# Single edits to a minibinder for a Helicobacter repeat protein

The target is a tetratricopeptide repeat protein from Helicobacter.

Target sequence: MGEFLKVSSRMVLLALLCLSGVYANEKADRYLRVGLEAYKHKNYLRALRNFQEAAKLGDARASYNLGLMYKKGEGVSKKNYLRALQYFHKAGDLGDTRGYYNLAVMYKYGTGVARDARMAHHYFQKACDLDRQDGCRDVEGSEPYQDQKMGSAKKSSGWFQSIFQED

Starting binder sequence: DEAARALARYLRDPENAERLIRAMERVYLSGNARAKERLNELLDAALDIQEEMDEDDEDDDDESSESSNAIAESILSELESEAD

Here is the predicted structure of the unmutated complex.
């Protein structure tokens, strides 16, 4: 008498959630890569459109890049600091410390917002809290955080792996 | 919609942009996901409209601007209240 492998409804649901997350991450990463390639070649309209698609899929790095492009006026008719603020907030909320660091710098120097040292401190602190691995080096009154190596603000695969690893 | 058009006209004045930034601060820092989503949807629509208005409309109607200001202020206050 053969034994069937019984898969609980909980395990099936978890597998479906993980598969949908994997597809969204892969699609977002492709849009991000195409956007970055377009940006390197100064095709700013194409870069903007691809970053927008990646950001819709929850890619924090794409939200950060959109914030930069709107702050610099790239791929748009003029600088748009309100959109920059919006996208930097989204990037930070999605786990990219550079979003909160750029907000802090904007308040520190009054770029597109009134200069406000208290708000700058709050956003430096939020960036520090988000980037727990490196600690809070030079956060108080410090210059913007420079993460040259990391293009990703969040490791989606790590989140996915921890759902599967139950002991 | 009427809210997005009002905010688009509202934002033509730099002093009103500062008021909007204050509302953004309160909503985004509140942790209220619904208020953040409502604000983001409103901003997306309003900023799209503003960009179109800047292309076509050179003349500004002061009476229309005051009506738009009142609507925009009411909406921003509502969002801040929801975020609290």
């Amino acid at each position: 008498m053969g034994e069937f492998l019984k898969v609980s409804s909980r395990m099936v649901l978890l597998a479906l959630l993980c598969l949908s997350g994997v597809y969204a991450n892969e699609k977002a990463d492709r849009y991000l890569r195409v956007g970055l390639e377009a940006y390197k070649h100064k095709n700013y309209l194409r870069a903007l459109r691809n970053f927008q698609e990646a950001a819709k899929l929850g890619d924090a790095r794409a939200s950060y890049n959109l914030g930069l492009m709107y702050k610099k006026g790239e791929g748009v008719s003029k600088k748009n600091y309100l959109r920059a603020l919006q996208y930097f907030h989204k990037a930070g909320d999605l786990g990219d410390t550079r979003g909160y660091y750029n907000l802090a710098v904007m308040y520190k120097y009054g770029t597109g917002v009134a200069r406000d040292a208290r708000m700058a401190h709050h956003y430096f602190q939020k960036a520090c809290d988000l980037d727990r691995q490196d600690g809070c080096r030079d956060v108080e009154g410090s210059e913007p955080y420079q993460d040259q190596k990391m293009g990703s603000a969040k490791k989606s695969s790590g989140w996915f792996q921890s759902i599967f690893q139950e002991d | 919609d009427e809210a997005a058009r009002a905010l688009a006209r509202y934002l033509r004045d730099p002093e009103n942009a500062e008021r909007l930034i204050r509302a953004m601060e309160r909503v985004y820092l509140s942790g209220n996901a619904r208020a953040k989503e409502r604000l983001n949807e409103l901003l997306d629509a309003a900023l799209d409209i503003q960009e179109e208005m800047d292309e076509d409309d050179e003349d500004d109607d002061d009476e229309s601007s005051e009506s738009s200001n009142a609507i925009a202020e009411s909406i921003l206050s509502e969002l801040e209240s929801e975020a609290d």

Every structure and every effect on binding described here is computed from models, and none has been tested at the bench.

## Methionine 24 to tryptophan

Met24 sits in the binder's second helix. What happens if this flexible side chain becomes a large, flat aromatic one?

The edit is computed to be unfavorable, so the starting design remains the running best. Met24 packs against the target's Leu85. Trp24 keeps that contact and adds the target's Gln86 and His89, but the binder's Tyr28 lets go of Gln86, and its Leu29 loses Tyr123 and Lys126. The bulky ring probably gains its own contacts at its neighbors' expense.

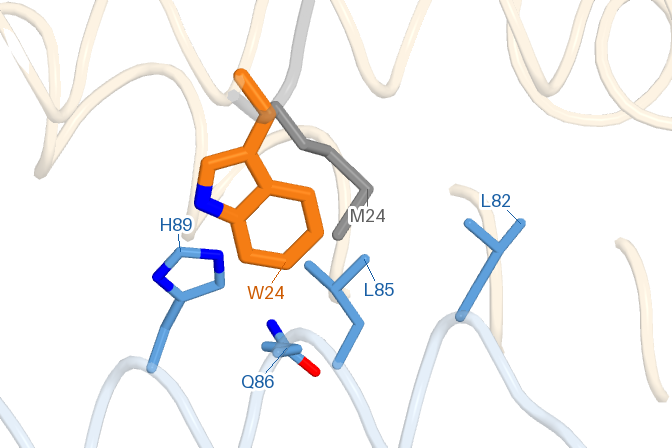
Close-up of methionine 24 to tryptophan, with the old side chain in gray, the new one in orange and the target's Leu82, Leu85, Gln86 and His89 in blue. Throughout, dashed lines are the polar contacts of just the one model drawn; only those that persist from model to model count as bonds in the text.

## Leucine 11 to tyrosine

Leu11 is in the binder's first helix. Can this position take a ring with a hydroxyl group?

Predicted affinity decreases sharply, and the edit is dropped. Leu11 rests on the target's Leu82, a greasy partner for a greasy side chain. With Tyr11, the modeled complex no longer settles into a dependable arrangement, so no new contact can be trusted. Tyrosine is larger and more polar than leucine, which may suit this spot poorly.

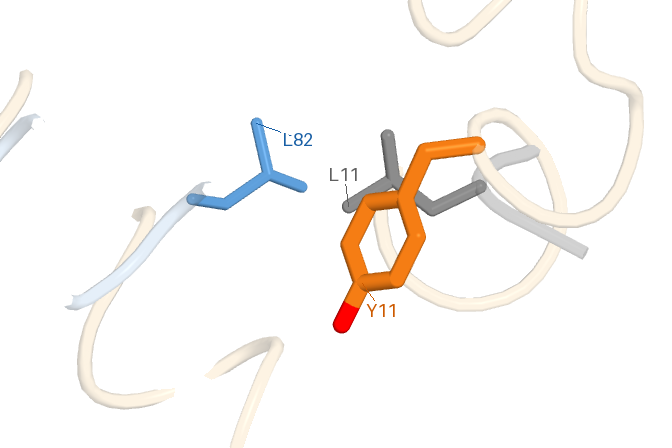
Close-up of leucine 11 to tyrosine, the variant laid onto the earlier design's pose, with the target's Leu82.

## Isoleucine 21 to valine

Ile21 lies in helix 2. Does trimming it by one carbon matter?

It is computed to be strongly favorable, and Val21 joins the running best. Ile21 touches the target's Leu82, Leu85 and Val113; Val21 keeps the last two. Elsewhere, the binder's Met24 gains Gln86, while Tyr28 loses it, and the salt bridges from Asp44 to Arg83 and from Asp54 to Lys78 disappear. The contact list alone would not forecast so large a gain. One possibility is that the smaller side chain fits more comfortably among these nonpolar residues.

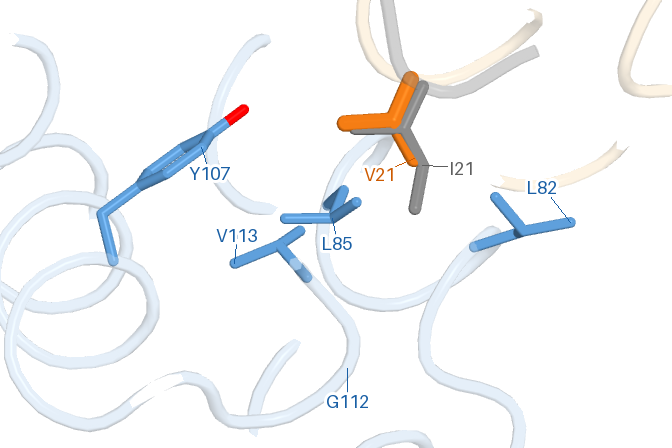
Close-up of isoleucine 21 to valine, with the target's Leu82, Leu85, Tyr107, Gly112 and Val113.

## Tyrosine 28 to phenylalanine

Tyr28 is also in helix 2. What is its hydroxyl group worth, if the ring stays?

Computed binding goes down, and tyrosine stays in the running best. Both side chains pack against the target's His89, and the two salt bridges lost in the previous round even return. Since the ring contact survives, the missing polar hydroxyl is a plausible cause, although no hydrogen bond from it is seen in the model.

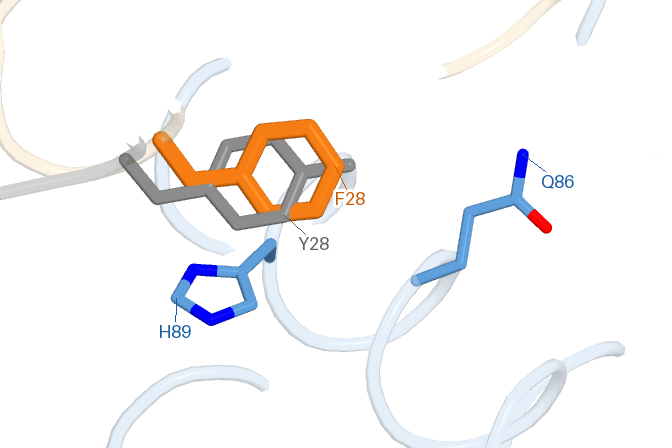
Close-up of tyrosine 28 to phenylalanine, with the target's Gln86 and His89.

## Leucine 29 to phenylalanine

Leu29 sits one residue further along helix 2. Would an aromatic ring do better here?

The edit is expected to hurt, and the running best stands. Leu29 packs on the target's Tyr123 and Lys126. Phe29 holds Tyr123, gives up Lys126 and picks up Met119 and His122, while Asp54 regains its salt bridge with Lys78. These contacts don't explain the decline; the larger ring may simply be harder to accommodate.

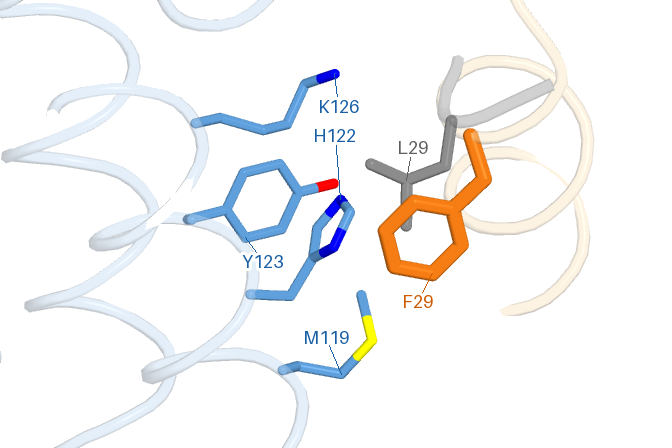
Close-up of leucine 29 to phenylalanine, with the target's Met119, His122, Tyr123 and Lys126.

## Leucine 29 to proline

The same position again: what if the replacement is proline?

Predicted affinity decreases by a wide margin, and Leu29 is retained. Pro29 has no lasting contact with the target, so Tyr123 and Lys126 lose their partner. The salt bridges from Asp44 to Arg83 and Asp54 to Lys78 reappear, without rescuing the design. Proline commonly disrupts helices, and that is the likeliest reason here.

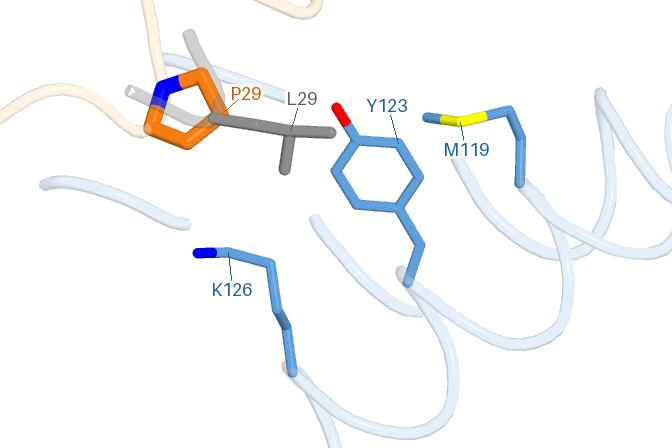
Close-up of leucine 29 to proline, with the target's Met119, Tyr123 and Lys126.

## Leucine 11 to phenylalanine

Back in helix 1, how does position 11 respond to an aromatic ring without the hydroxyl?

It is computed to be highly unfavorable, and the running best keeps leucine. As with tyrosine, the model finds no trustworthy placement for the complex, and Leu11's contact with the target's Leu82 can't be counted on. Because this ring is nonpolar, polarity can't be the whole story; size is the concern the two aromatic edits share.

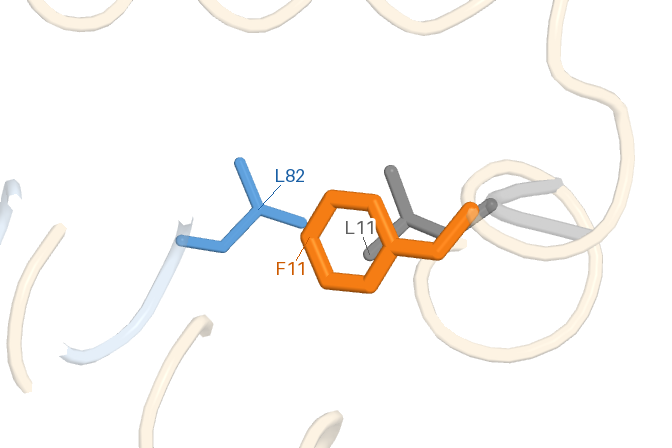
Close-up of leucine 11 to phenylalanine, the variant laid onto the earlier design's pose, with the target's Leu82.

## Leucine 47 to phenylalanine

Leu47 belongs to helix 3. Does a ring work at this position?

Computed binding goes up, and Phe47 enters the running best beside Val21. Old and new side chains both pack on the target's Leu82 and Arg83. Around them, the binder's Ala17 gains Leu82, Glu51 gains a hydrogen bond to Tyr70, and Leu11 loses its hold on Leu82. Phenylalanine's larger nonpolar surface may cover this patch better.

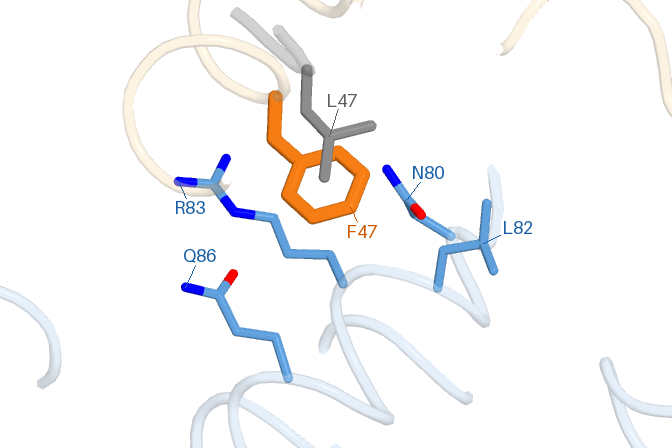
Close-up of leucine 47 to phenylalanine, with the target's Asn80, Leu82, Arg83 and Gln86.

## Glutamate 25 to glutamine

Glu25, in helix 2, carries a negative charge. What if the shape is nearly kept but the charge removed?

The edit is expected to hurt badly, and glutamate stays. Yet Gln25 still hydrogen-bonds to the target's Tyr107 and packs on Tyr107 and Met119. The losses are elsewhere: Ala17 and Leu20 come away from Leu82, and Leu29 from Tyr123. The local contacts don't account for the drop, which leaves the lost charge as a reasonable suspect.

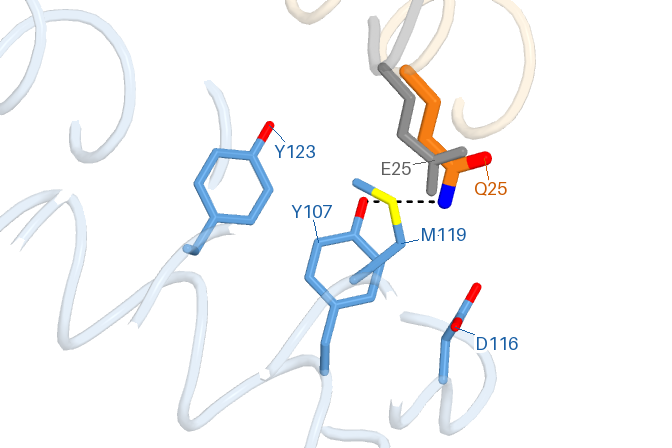
Close-up of glutamate 25 to glutamine, with the target's Tyr107, Asp116, Met119 and Tyr123.

## Alanine 83 to valine

Ala83 is near the end of helix 4. Does extra bulk there register?

Predicted affinity is essentially unchanged, so the running best is kept as it was. Neither alanine nor valine has a lasting contact with the target. Phe47 gains a contact with the target's Asn80, with no visible benefit. An edit this far from the target's surface probably has little to act on.

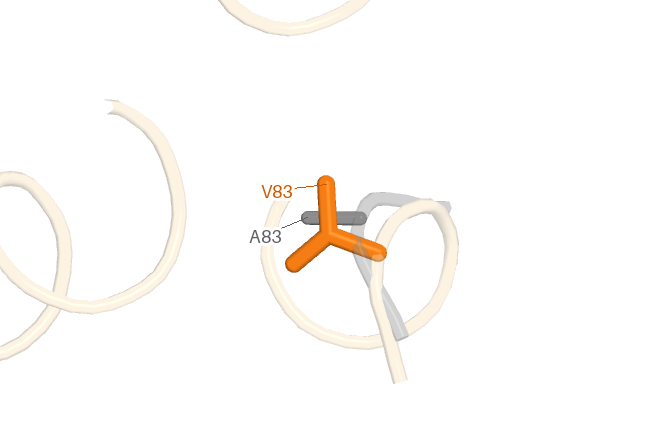
Close-up of alanine 83 to valine, where no target residue is close enough to be drawn.

## Alanine 17 to glutamine

Ala17 is in helix 2. Can a longer, polar side chain take its place?

Computed binding stays about level, and alanine is kept. Both residues pack on the target's Leu82, though Leu20 loses its own contact there. Glutamine's longer chain may offset its polarity against this nonpolar partner.

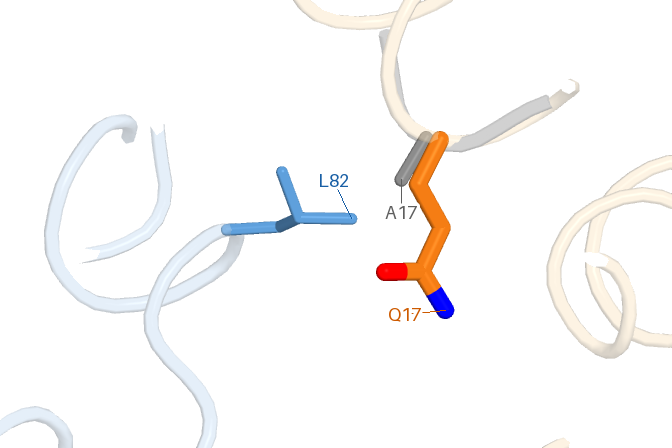
Close-up of alanine 17 to glutamine, with the target's Leu82.

## Leucine 11 to alanine

Position 11 returns, this time with a smaller side chain. How much does the leucine contribute?

Very little, it seems: the edit is computed to be neutral, and the running best is unaltered. Since Phe47 came in, Leu11 only grazes the target's Leu82, and Ala11 does the same. Asn40 gains a hydrogen bond to Gln86, while Ala17 and Leu20 lose Leu82. Small size is evidently tolerated here.

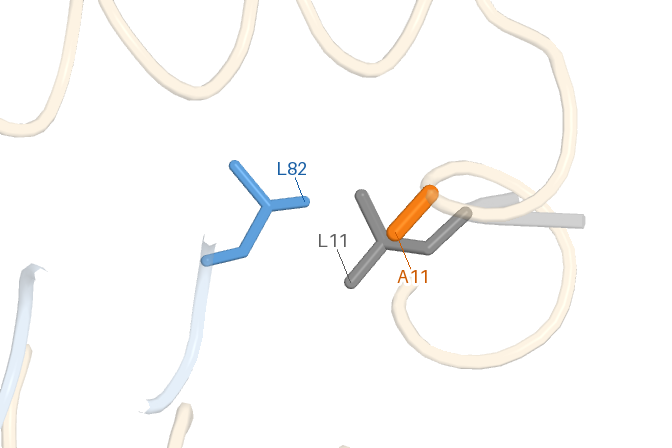
Close-up of leucine 11 to alanine, with the target's Leu82.

## Aspartate 56 to glutamate

Asp56 sits in a loop. Does lengthening an acidic side chain change anything?

No real shift in binding is predicted, and aspartate remains. Neither version has a steady contact with the target, and the charge is the same. Asp54 regains its salt bridge with the target's Lys78, but that brings no computed gain.

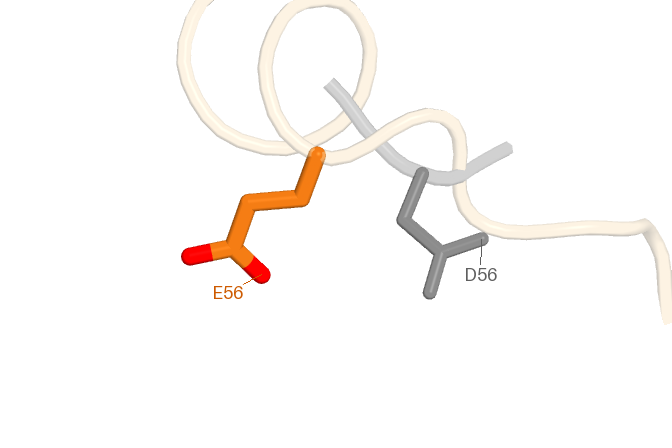
Close-up of aspartate 56 to glutamate, where no target residue is close enough to be drawn.

## Aspartate 44 to histidine

Asp44 lies in helix 3. What follows if its acid is exchanged for a histidine ring?

Predicted affinity decreases greatly, and aspartate stays. In the running best, Asp44 hydrogen-bonds to the target's Gln86. With His44 the complex has no reliable modeled arrangement. Histidine lacks aspartate's negative charge, which may matter with the target's Arg83 nearby.

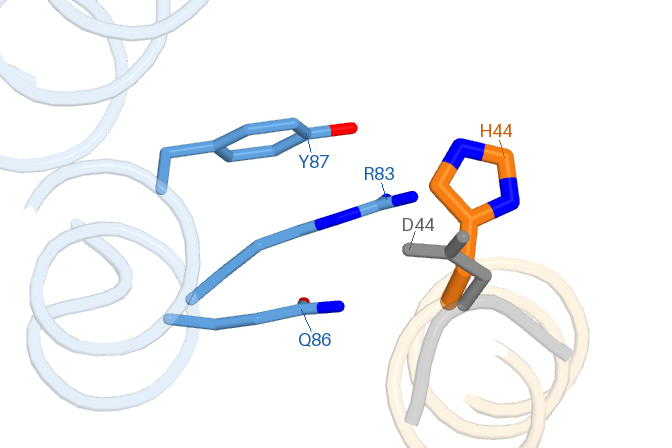
Close-up of aspartate 44 to histidine, the variant laid onto the earlier design's pose, with the target's Arg83, Gln86 and Tyr87.

## Leucine 29 to alanine

Position 29 once more: what if the side chain is mostly removed?

Computed binding barely moves, and the running best keeps leucine. Leu29 now packs on the target's His122, Tyr123 and Lys126, and Ala29 holds none of them. Glu25, however, gains hydrogen bonds to His89 and Tyr123, which may compensate, even as Ala17 and Leu20 lose Leu82 and Glu51 loses Tyr70.

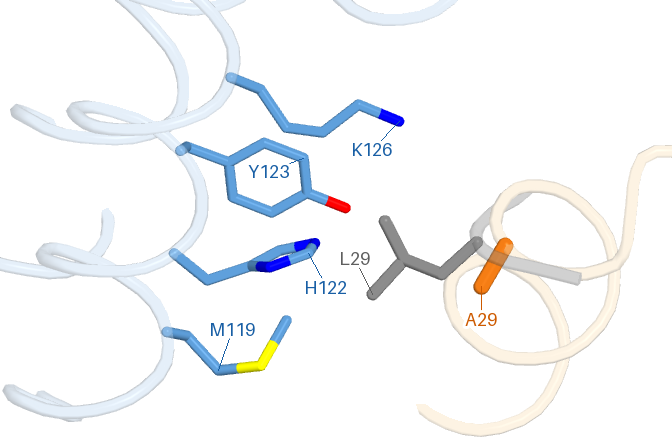
Close-up of leucine 29 to alanine, with the target's Met119, His122, Tyr123 and Lys126.

## Asparagine 40 to isoleucine

Asn40 is in helix 3. Can a nonpolar side chain replace its polar one?

The edit is computed to be very unfavorable, and asparagine is retained. Asn40's backbone hydrogen-bonds to the target's Gln86, and its side chain lies against Lys90. With Ile40, the model can't place the complex dependably. A greasy side chain is probably a poor match for these polar neighbors.

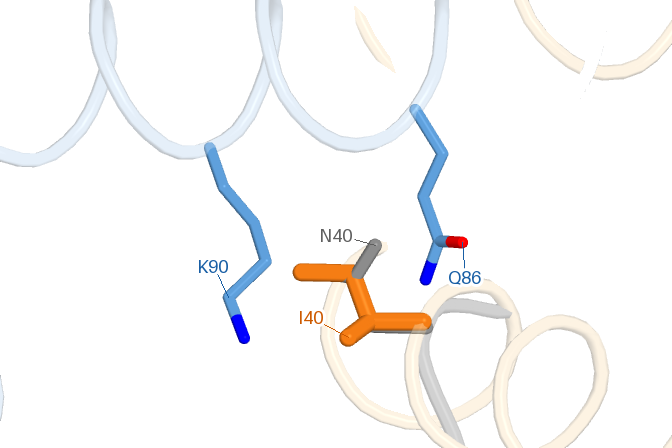
Close-up of asparagine 40 to isoleucine, the variant laid onto the earlier design's pose, with the target's Gln86 and Lys90.

## Leucine 43 to valine

Leu43 is in helix 3 as well. Does a slightly shorter side chain suffice?

Predicted affinity decreases markedly, and leucine stays. Leu43 packs on the target's Gln86; with Val43, no dependable arrangement emerges. Valine's shorter reach may leave that contact poorly filled.

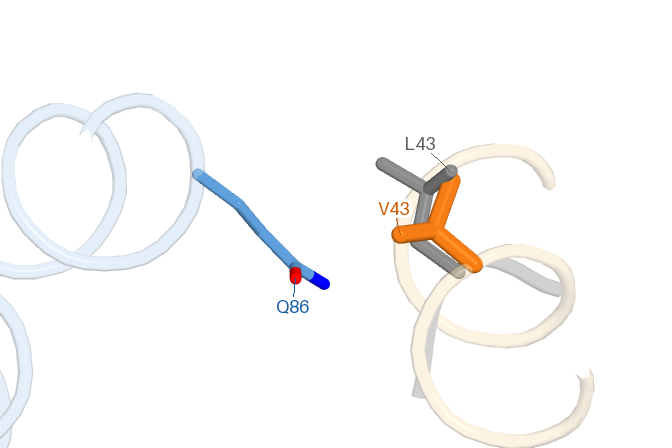
Close-up of leucine 43 to valine, with the target's Gln86.

## The final design

The overall best is the starting binder with two edits, isoleucine 21 to valine and leucine 47 to phenylalanine. Its computed binding is far stronger than the start's, and its interface is modeled with confidence.

Final binder sequence: DEAARALARYLRDPENAERLVRAMERVYLSGNARAKERLNELLDAAFDIQEEMDEDDEDDDDESSESSNAIAESILSELESEAD

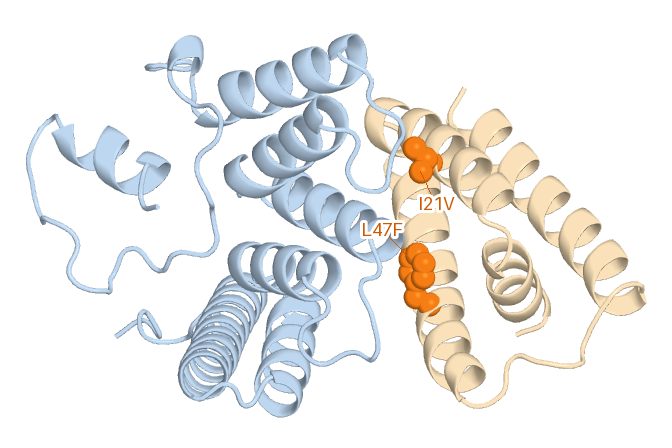
The whole final complex, with the target in pale blue, the binder in pale orange and the side chains that differ from the start as orange spheres.

## What this target wants from a binder

The predictions favor a binder that lays helices 2 and 3 on the target. Around the target's Leu82, Leu85 and Val113, they favor nonpolar side chains of the right size: valine at 21, methionine rather than tryptophan at 24, and phenylalanine at 47. Aromatic bulk is not a general remedy, since it is predicted to hurt at 11, 24 and 29.

Near Gln86, the predictions favor leucine at 43, asparagine at 40 and an acid at 44. Glutamate at 25, facing Tyr107 and Met119, and tyrosine at 28, against His89, also look worth keeping. Lys36 pairs with the target's Asp93, and Asp48 and Glu51 with its Arg83; these charge pairs are sensible to preserve, though no edit probes them.

Some positions are forgiving. Alanine does about as well as leucine at 11 and 29, and glutamine about as well as alanine at 17, but proline at 29 is best avoided. Finally, a longer contact list is no guarantee: several edits gain contacts or salt bridges without any predicted improvement.